# A minibinder against Haemophilus influenzae TsaE

The binder covered a largely acidic surface of TsaE, made up of a helix bearing an exposed phenylalanine, the loops around it and part of a nearby strand. TsaE is a tRNA threonylcarbamoyladenosine biosynthesis protein, here from Haemophilus influenzae. All structures and binding effects described here were computed, and none was measured in a laboratory.

Target sequence: MESLTQYIPDEFSMLRFGKKFAEILLKLHTEKAIMVYLNGDLGAGKTTLTRGMLQGIGHQGNVKSPTYTLVEEYNIAGKMIYHFDLYRLADPEELEFMGIRDYFNTDSICLIEWSEKGQGILPEADILVNIDYYDDARNIELIAQTNLGKNIISAFSN

Starting binder, 87 residues: MAEILLDILDELARRLPDSLDALIRRRLRRLRKKALLKFRKAEGSERRMRRALRIAIRVAGHILGEEFEEVLRAVAREAKKKHGYSQ

Co-folded model of the target and the binder:
Amino acid sequence: MESLTQYIPDEFSMLRFGKKFAEILLKLHTEKAIMVYLNGDLGAGKTTLTRGMLQGIGHQGNVKSPTYTLVEEYNIAGKMIYHFDLYRLADPEELEFMGIRDYFNTDSICLIEWSEKGQGILPEADILVNIDYYDDARNIELIAQTNLGKNIISAFSN
Amino acid sequence: MAEILLDILDELARRLPDSLDALIRRRLRRLRKKALLKFRKAEGSERRMRRALRIAIRVAGHILGEEFEEVLRAVAREAKKKHGYSQ
């Protein structure tokens, strides 16, 4: 299993890391969604990272976590990006009623906050993103779960 | 219990003509398709149909807004009375 750790001293650094991450993902063309699990406690920076990713590759506008709506869609440079926040998910079967499999079976990117709420329904992640507090800063750990995830991490190191 | 789902779906259909957001319309159509399939699979089990109804209402609320979930719960309560189901 391949991993990468990055020290993130401030919000600007988080946004810049997000941009680089999204640029790597945009270059990929896949049969199924790239599955990215965003892990971290409330306030750790999952949504800030997501904002850096989306705005960094051309999204015009605010990026808020879709805590009540569960999913927000973005079309950027012809790529569909789905931002999920499953915090308020009461029953994983809600994802089935949403038709979530249609989100996964396309050349898309799925960014999933609170993915444990969807355990049993969500596909395996390609990459886990763990955001931990480090005093006033953050540490980000990327952990590959699939060969696609390993390729993504390798692109960071090149 | 199917009657209750149909009353919910009729309420949702009335909201579609008032909406210009194509994303909302697409999510509602997807919900309708999935909910009807779940009801068909739950045929013969009132417990499973009631669960499917609760989930459908929650997902509709996610699409239309939290306050709309309460509107749909009220519709479901009236439909249960109208069709002779317990709450």

In the starting model, binder helices 2 and 3 surrounded target F97, while their basic side chains paired with target E73, D91, E93, E94 and D102. The end of helix 3 and the start of helix 4 met the loop around target Y68. Each candidate was made from the template, meaning the best design so far, and compared with it.

## Helix 3 and its junction with helix 4

Candidate 1 swapped R to E at position 51 and H to Y at position 62, and was predicted to bind the target worse. Binder R51 had formed salt bridges with target D91 and E93, whereas the glutamate put a negative charge beside D91. The tyrosine kept the histidine's hydrogen bond to target E94 but lost the one to the backbone of target Y68. Charge repulsion was a plausible cause, though neither swap was tested alone. Both were dropped.

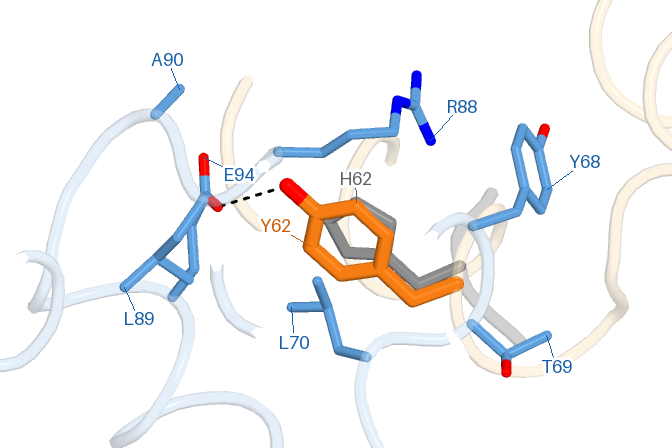
H to Y at position 62 near target Y68, T69, L70 and E94, with the old side chain gray, the new one orange and target residues blue. Dashes in these pictures mark polar contacts in a single prediction; the text counts only contacts that most of the models share.

With A to V at position 52, candidate 2 was expected to recognize the target about as well as the template. Both residues rested against target F97 from helix 3, so the site appeared to accept a little more hydrophobic bulk without rewarding it. The starting design remained the template.

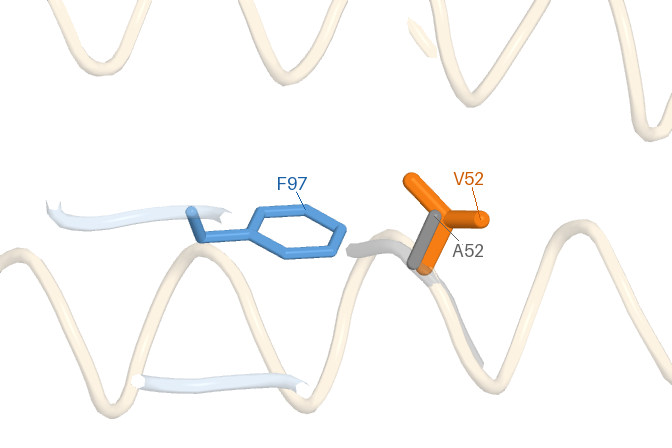
A to V at position 52, beside target F97.

Candidate 3 combined A to V at position 52 with E to P at position 66, and computationally it bound slightly more favorably than the template. The valine again met target F97. In helix 4, proline preserved the contact with target Y68 but gave up the glutamate's salt bridge to target R88. Since the valine alone had been neutral, the gain probably involved the proline, which may have steadied the start of its helix. Both swaps entered the template.

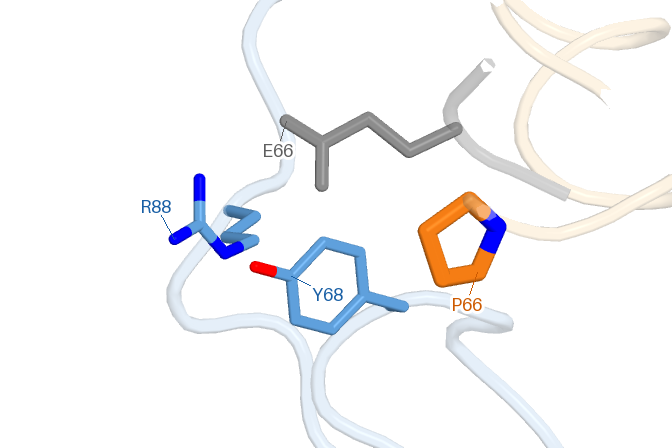
E to P at position 66, with target Y68 and R88.

## The strand and the acidic patch

Candidate 4, with L to V at position 23 and M to E at position 49, was predicted to bind more avidly than the template. On helix 2, the leucine had only grazed target E73, and the valine settled against it. Position 49, on helix 3, had no lasting target contact in either form. Elsewhere, binder R27 traded a salt bridge with target E73 for a hydrogen bond to the backbone of target T69, and binder R30 gained a salt bridge with target D102. The benefit could not be assigned to one swap, and both were carried forward.

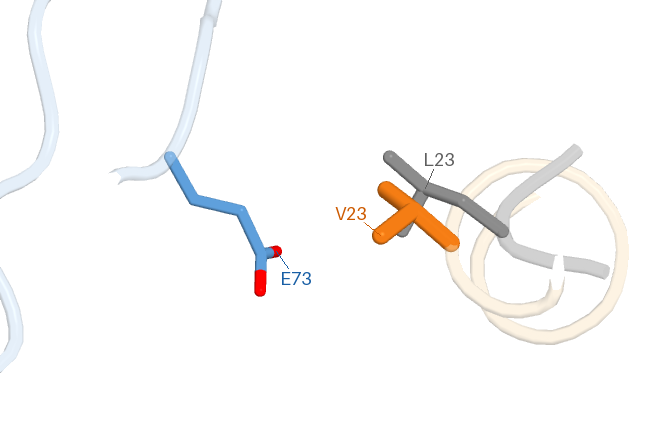
L to V at position 23, next to target E73.

In candidate 5, R to H at position 51 and R to Y at position 58 made the modelled binding far worse. At position 51, a salt bridge with target D91 gave way to a hydrogen bond with target E93. Binder R58 had lain against target A90 and E94, paired with the charge of E94 and hydrogen-bonded to the backbone of target R88, while the tyrosine held no stable contact. Removing two positive charges from helix 3 probably left this acidic patch poorly matched, and the template was retained.

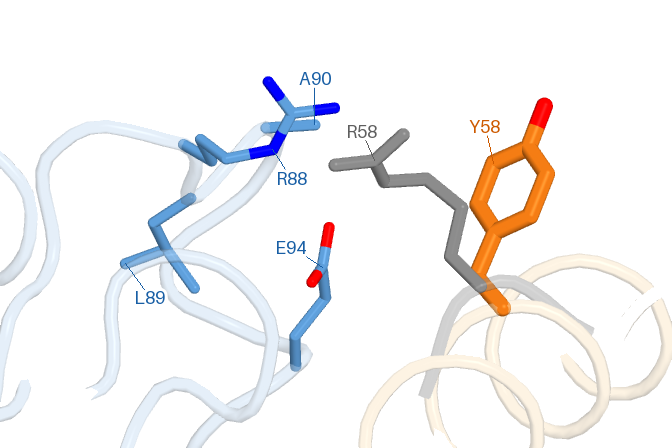
R to Y at position 58, with target R88, L89, A90 and E94.

## Around target F97

When K was swapped to N at position 34 in candidate 6, predicted recognition of the target improved slightly. This helix 2 lysine had leaned on target F97 and G99. The shorter asparagine still touched F97 and hydrogen-bonded to the backbone of target E96 and F97, a natural role for a side-chain amide near the end of a target helix. Nearby, binder K38 gained a salt bridge with target E96. The swap joined the template.

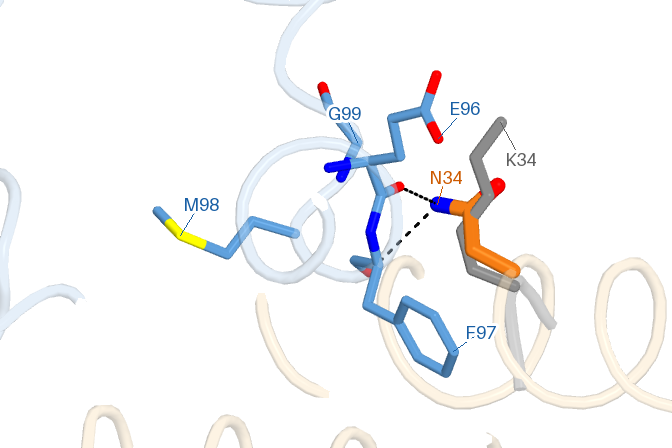
K to N at position 34, alongside target E96, F97, M98 and G99.

Candidate 7 carried N to Q at position 34 and V to A at position 52, and in the computation it bound comparably to the template. The longer glutamine lost the backbone hydrogen bonds and lay against target F97 and G99, while alanine maintained contact with F97. Binder R30 and V59 both picked up target M98, which may have offset the loss. Neither swap was kept.

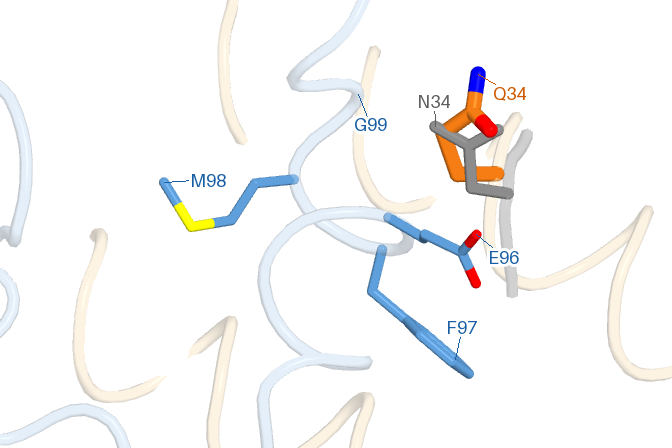
N to Q at position 34, with target residues E96 through G99.

Candidate 8, bearing I to L at position 55 and V to N at position 59, was expected to bind far less avidly than the template. On helix 3, binder I55 had spanned target E93, E94 and F97, and leucine no longer reached E94. Binder V59 had also rested on target E94, whereas asparagine bonded to its backbone and touched target F97 and M98. The cost of burying a polar amide among these hydrophobic groups may have outweighed the new bond, although the altered shape at position 55 could also have been responsible. Both swaps were discarded.

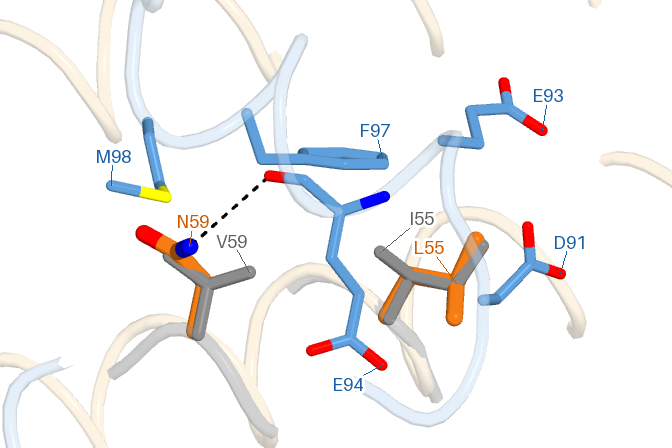
I to L at position 55 and V to N at position 59, facing target D91, E93, E94, F97 and M98.

Candidate 9 swapped A to G at position 56, which made predicted binding worse. The alanine's methyl group had sat against target F97, and glycine scarcely reached the ring. Binder N34 and R58 also lost hydrogen bonds to the backbone of target F97 and R88, respectively. Glycine may have loosened helix 3 in this particular sequence, and the template kept its alanine.

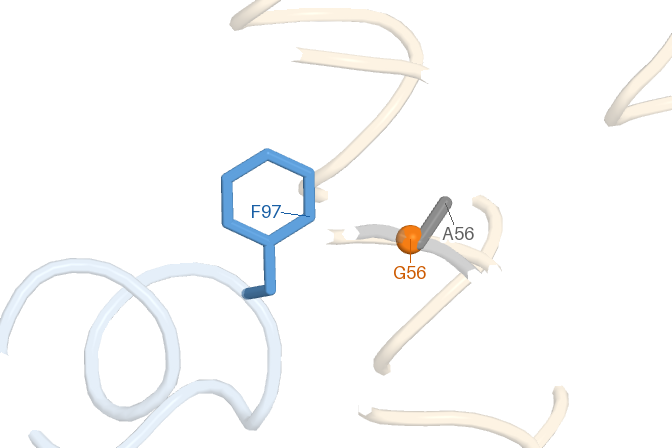
A to G at position 56, beside target F97.

With R to N at position 27 and K to Y at position 38, both on helix 2, modelled recognition deteriorated in candidate 10. Binder R27 had hydrogen-bonded to the backbone of target T69, but asparagine merely brushed target Y103. The tyrosine covered target E93, E96 and F97 as the lysine had, yet replaced the salt bridges to both glutamates with a hydrogen bond to E96. Lost reach or lost charge could have explained the result, and neither swap was adopted.

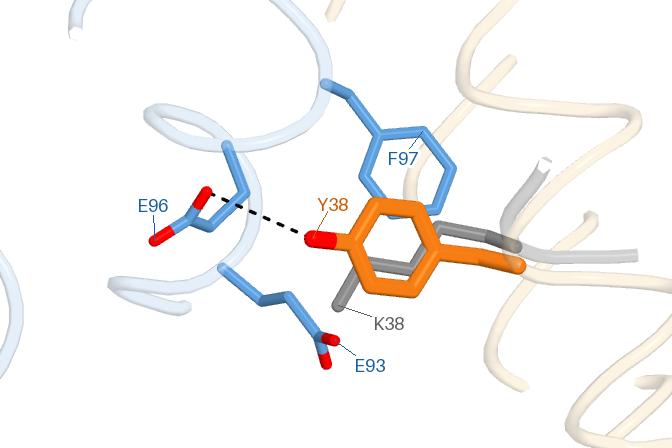
K to Y at position 38, with target E93, E96 and F97.

## Behind the interface and along the F97 pocket

Computationally, candidate 11, carrying L to I at position 5, bound much like the template. This helix 1 position made no persistent target contact with either residue, and exchanging similar hydrophobic side chains there seemed to matter little. The leucine stayed.

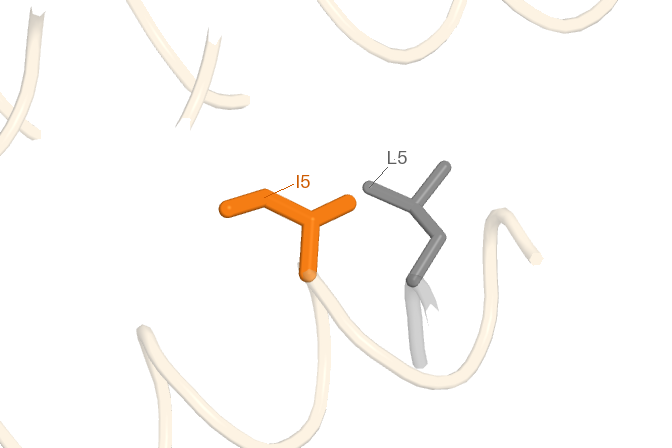
L to I at position 5, with no target residue close enough to be drawn.

Candidate 12, with N to T at position 34, was predicted to bind less avidly than the template. Threonine still touched target F97 but lacked the asparagine's backbone hydrogen bonds. Its neighbours suffered too, as binder A35 lost contact with target F97 and binder K38 no longer lay against target E93 and E96. A side chain branched so close to the backbone may have disturbed this stretch of helix 2. The swap was dropped.

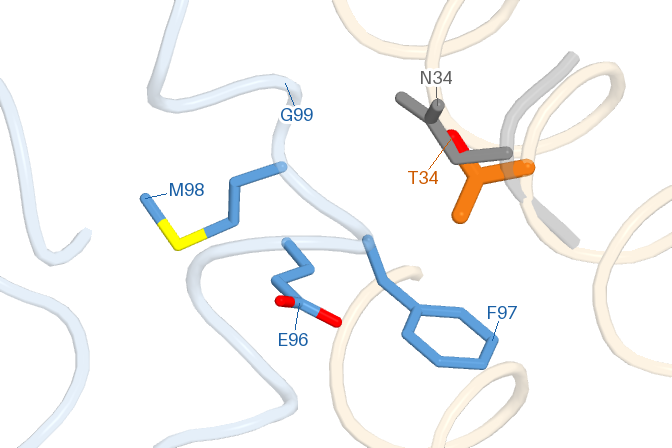
N to T at position 34, near target E96, F97, M98 and G99.

In candidate 13, A to G at position 56 together with R to A at position 77 made no clear difference to predicted binding. Glycine again made only faint contact with target F97, and position 77, on helix 4, had no consistent target contact before or after. Because the glycine alone had been unfavorable, the second swap may have compensated, but the contacts did not show how. The template was unchanged.

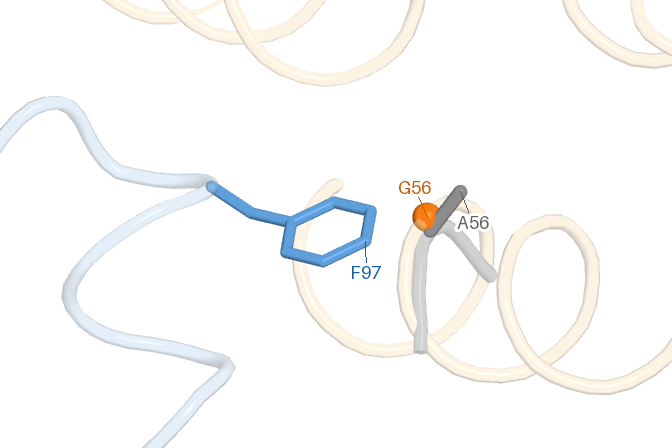
A to G at position 56 in candidate 13, with target F97.

With A to V at position 35 and K to H at position 38, recognition by candidate 14 was expected to continue essentially unaltered. Both helix 2 positions stayed against target F97. Histidine gave up the salt bridges with target E93 and E96 and hydrogen-bonded to E96 instead. A firm positive charge at position 38 therefore seemed dispensable, at least alongside the larger valine. The swaps were not carried forward.

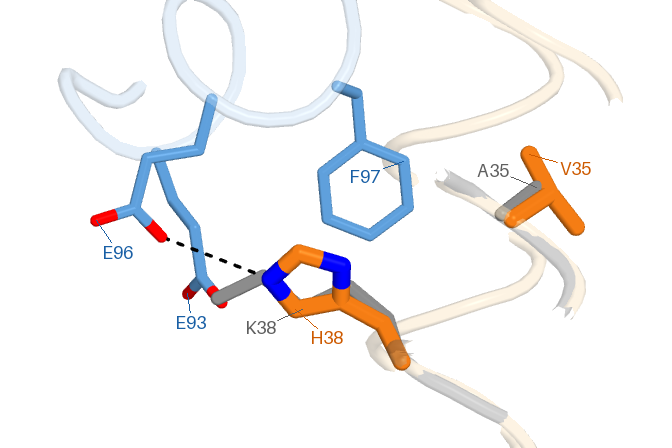
K to H at position 38 and A to V at position 35, with target E93, E96 and F97.

Candidate 15 carried N to F at position 34 and, as computed, bound comparably to the template. Phenylalanine could not reproduce the hydrogen bonds to the target backbone, but it lay against target F97 and G99. Its larger nonpolar surface may have made up the difference. The asparagine was retained.

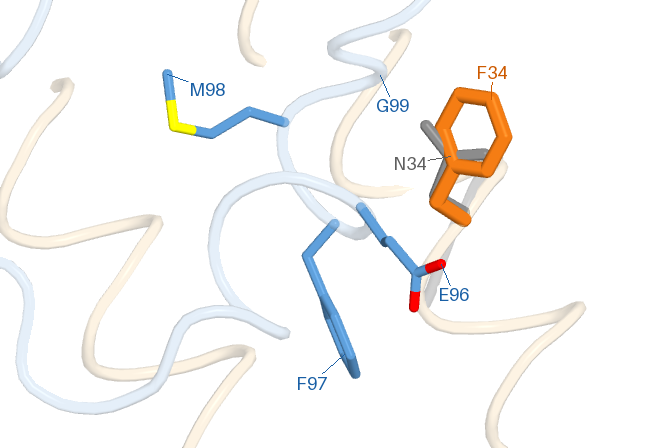
N to F at position 34, beside target E96, F97, M98 and G99.

## The whole interface

The best design overall was candidate 6, which was predicted to bind far better than the starting design. It carried L to V at position 23, K to N at position 34, M to E at position 49, A to V at position 52 and E to P at position 66.

Final binder: MAEILLDILDELARRLPDSLDAVIRRRLRRLRKNALLKFRKAEGSERRERRVLRIAIRVAGHILGPEFEEVLRAVAREAKKKHGYSQ

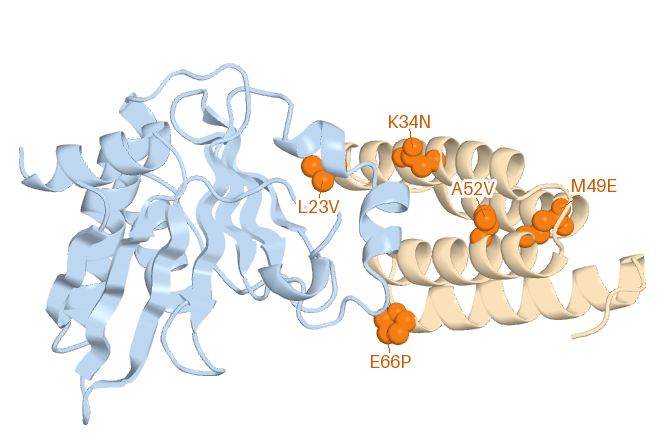
The final complex, with the target pale blue, the binder pale orange and the side chains that differ from the start as orange spheres.

The predictions favored a hydrophobic pocket for target F97, lined by binder L31, A35, V52, I55 and A56, with V59 alongside on target E94. Alanine or valine served at position 52. At the rim, position 34 did well with asparagine bonding to the target backbone, although phenylalanine was comparable, as was glutamine when paired with alanine at 52.

Around that pocket, the favored designs met the target's acids with long basic side chains at binder positions 26, 30, 38, 51 and 58, though 26 and 30 were never varied and 38 accepted histidine alongside valine at 35. Binder R27 and H62 hydrogen-bonded to the backbone of the loop holding target Y68 and T69. The predictions also favored proline at 66 in the presence of valine at 52, and valine at 23 together with glutamate at 49.

They argued against threonine at 34 and against glycine at 56 as a lone swap. The other warnings came from paired swaps, so the blame was shared: an acid at 51 with tyrosine at 62, replacing the basic residues at both 27 and 38, and above all removing both arginines at 51 and 58 or combining leucine at 55 with a polar asparagine at 59.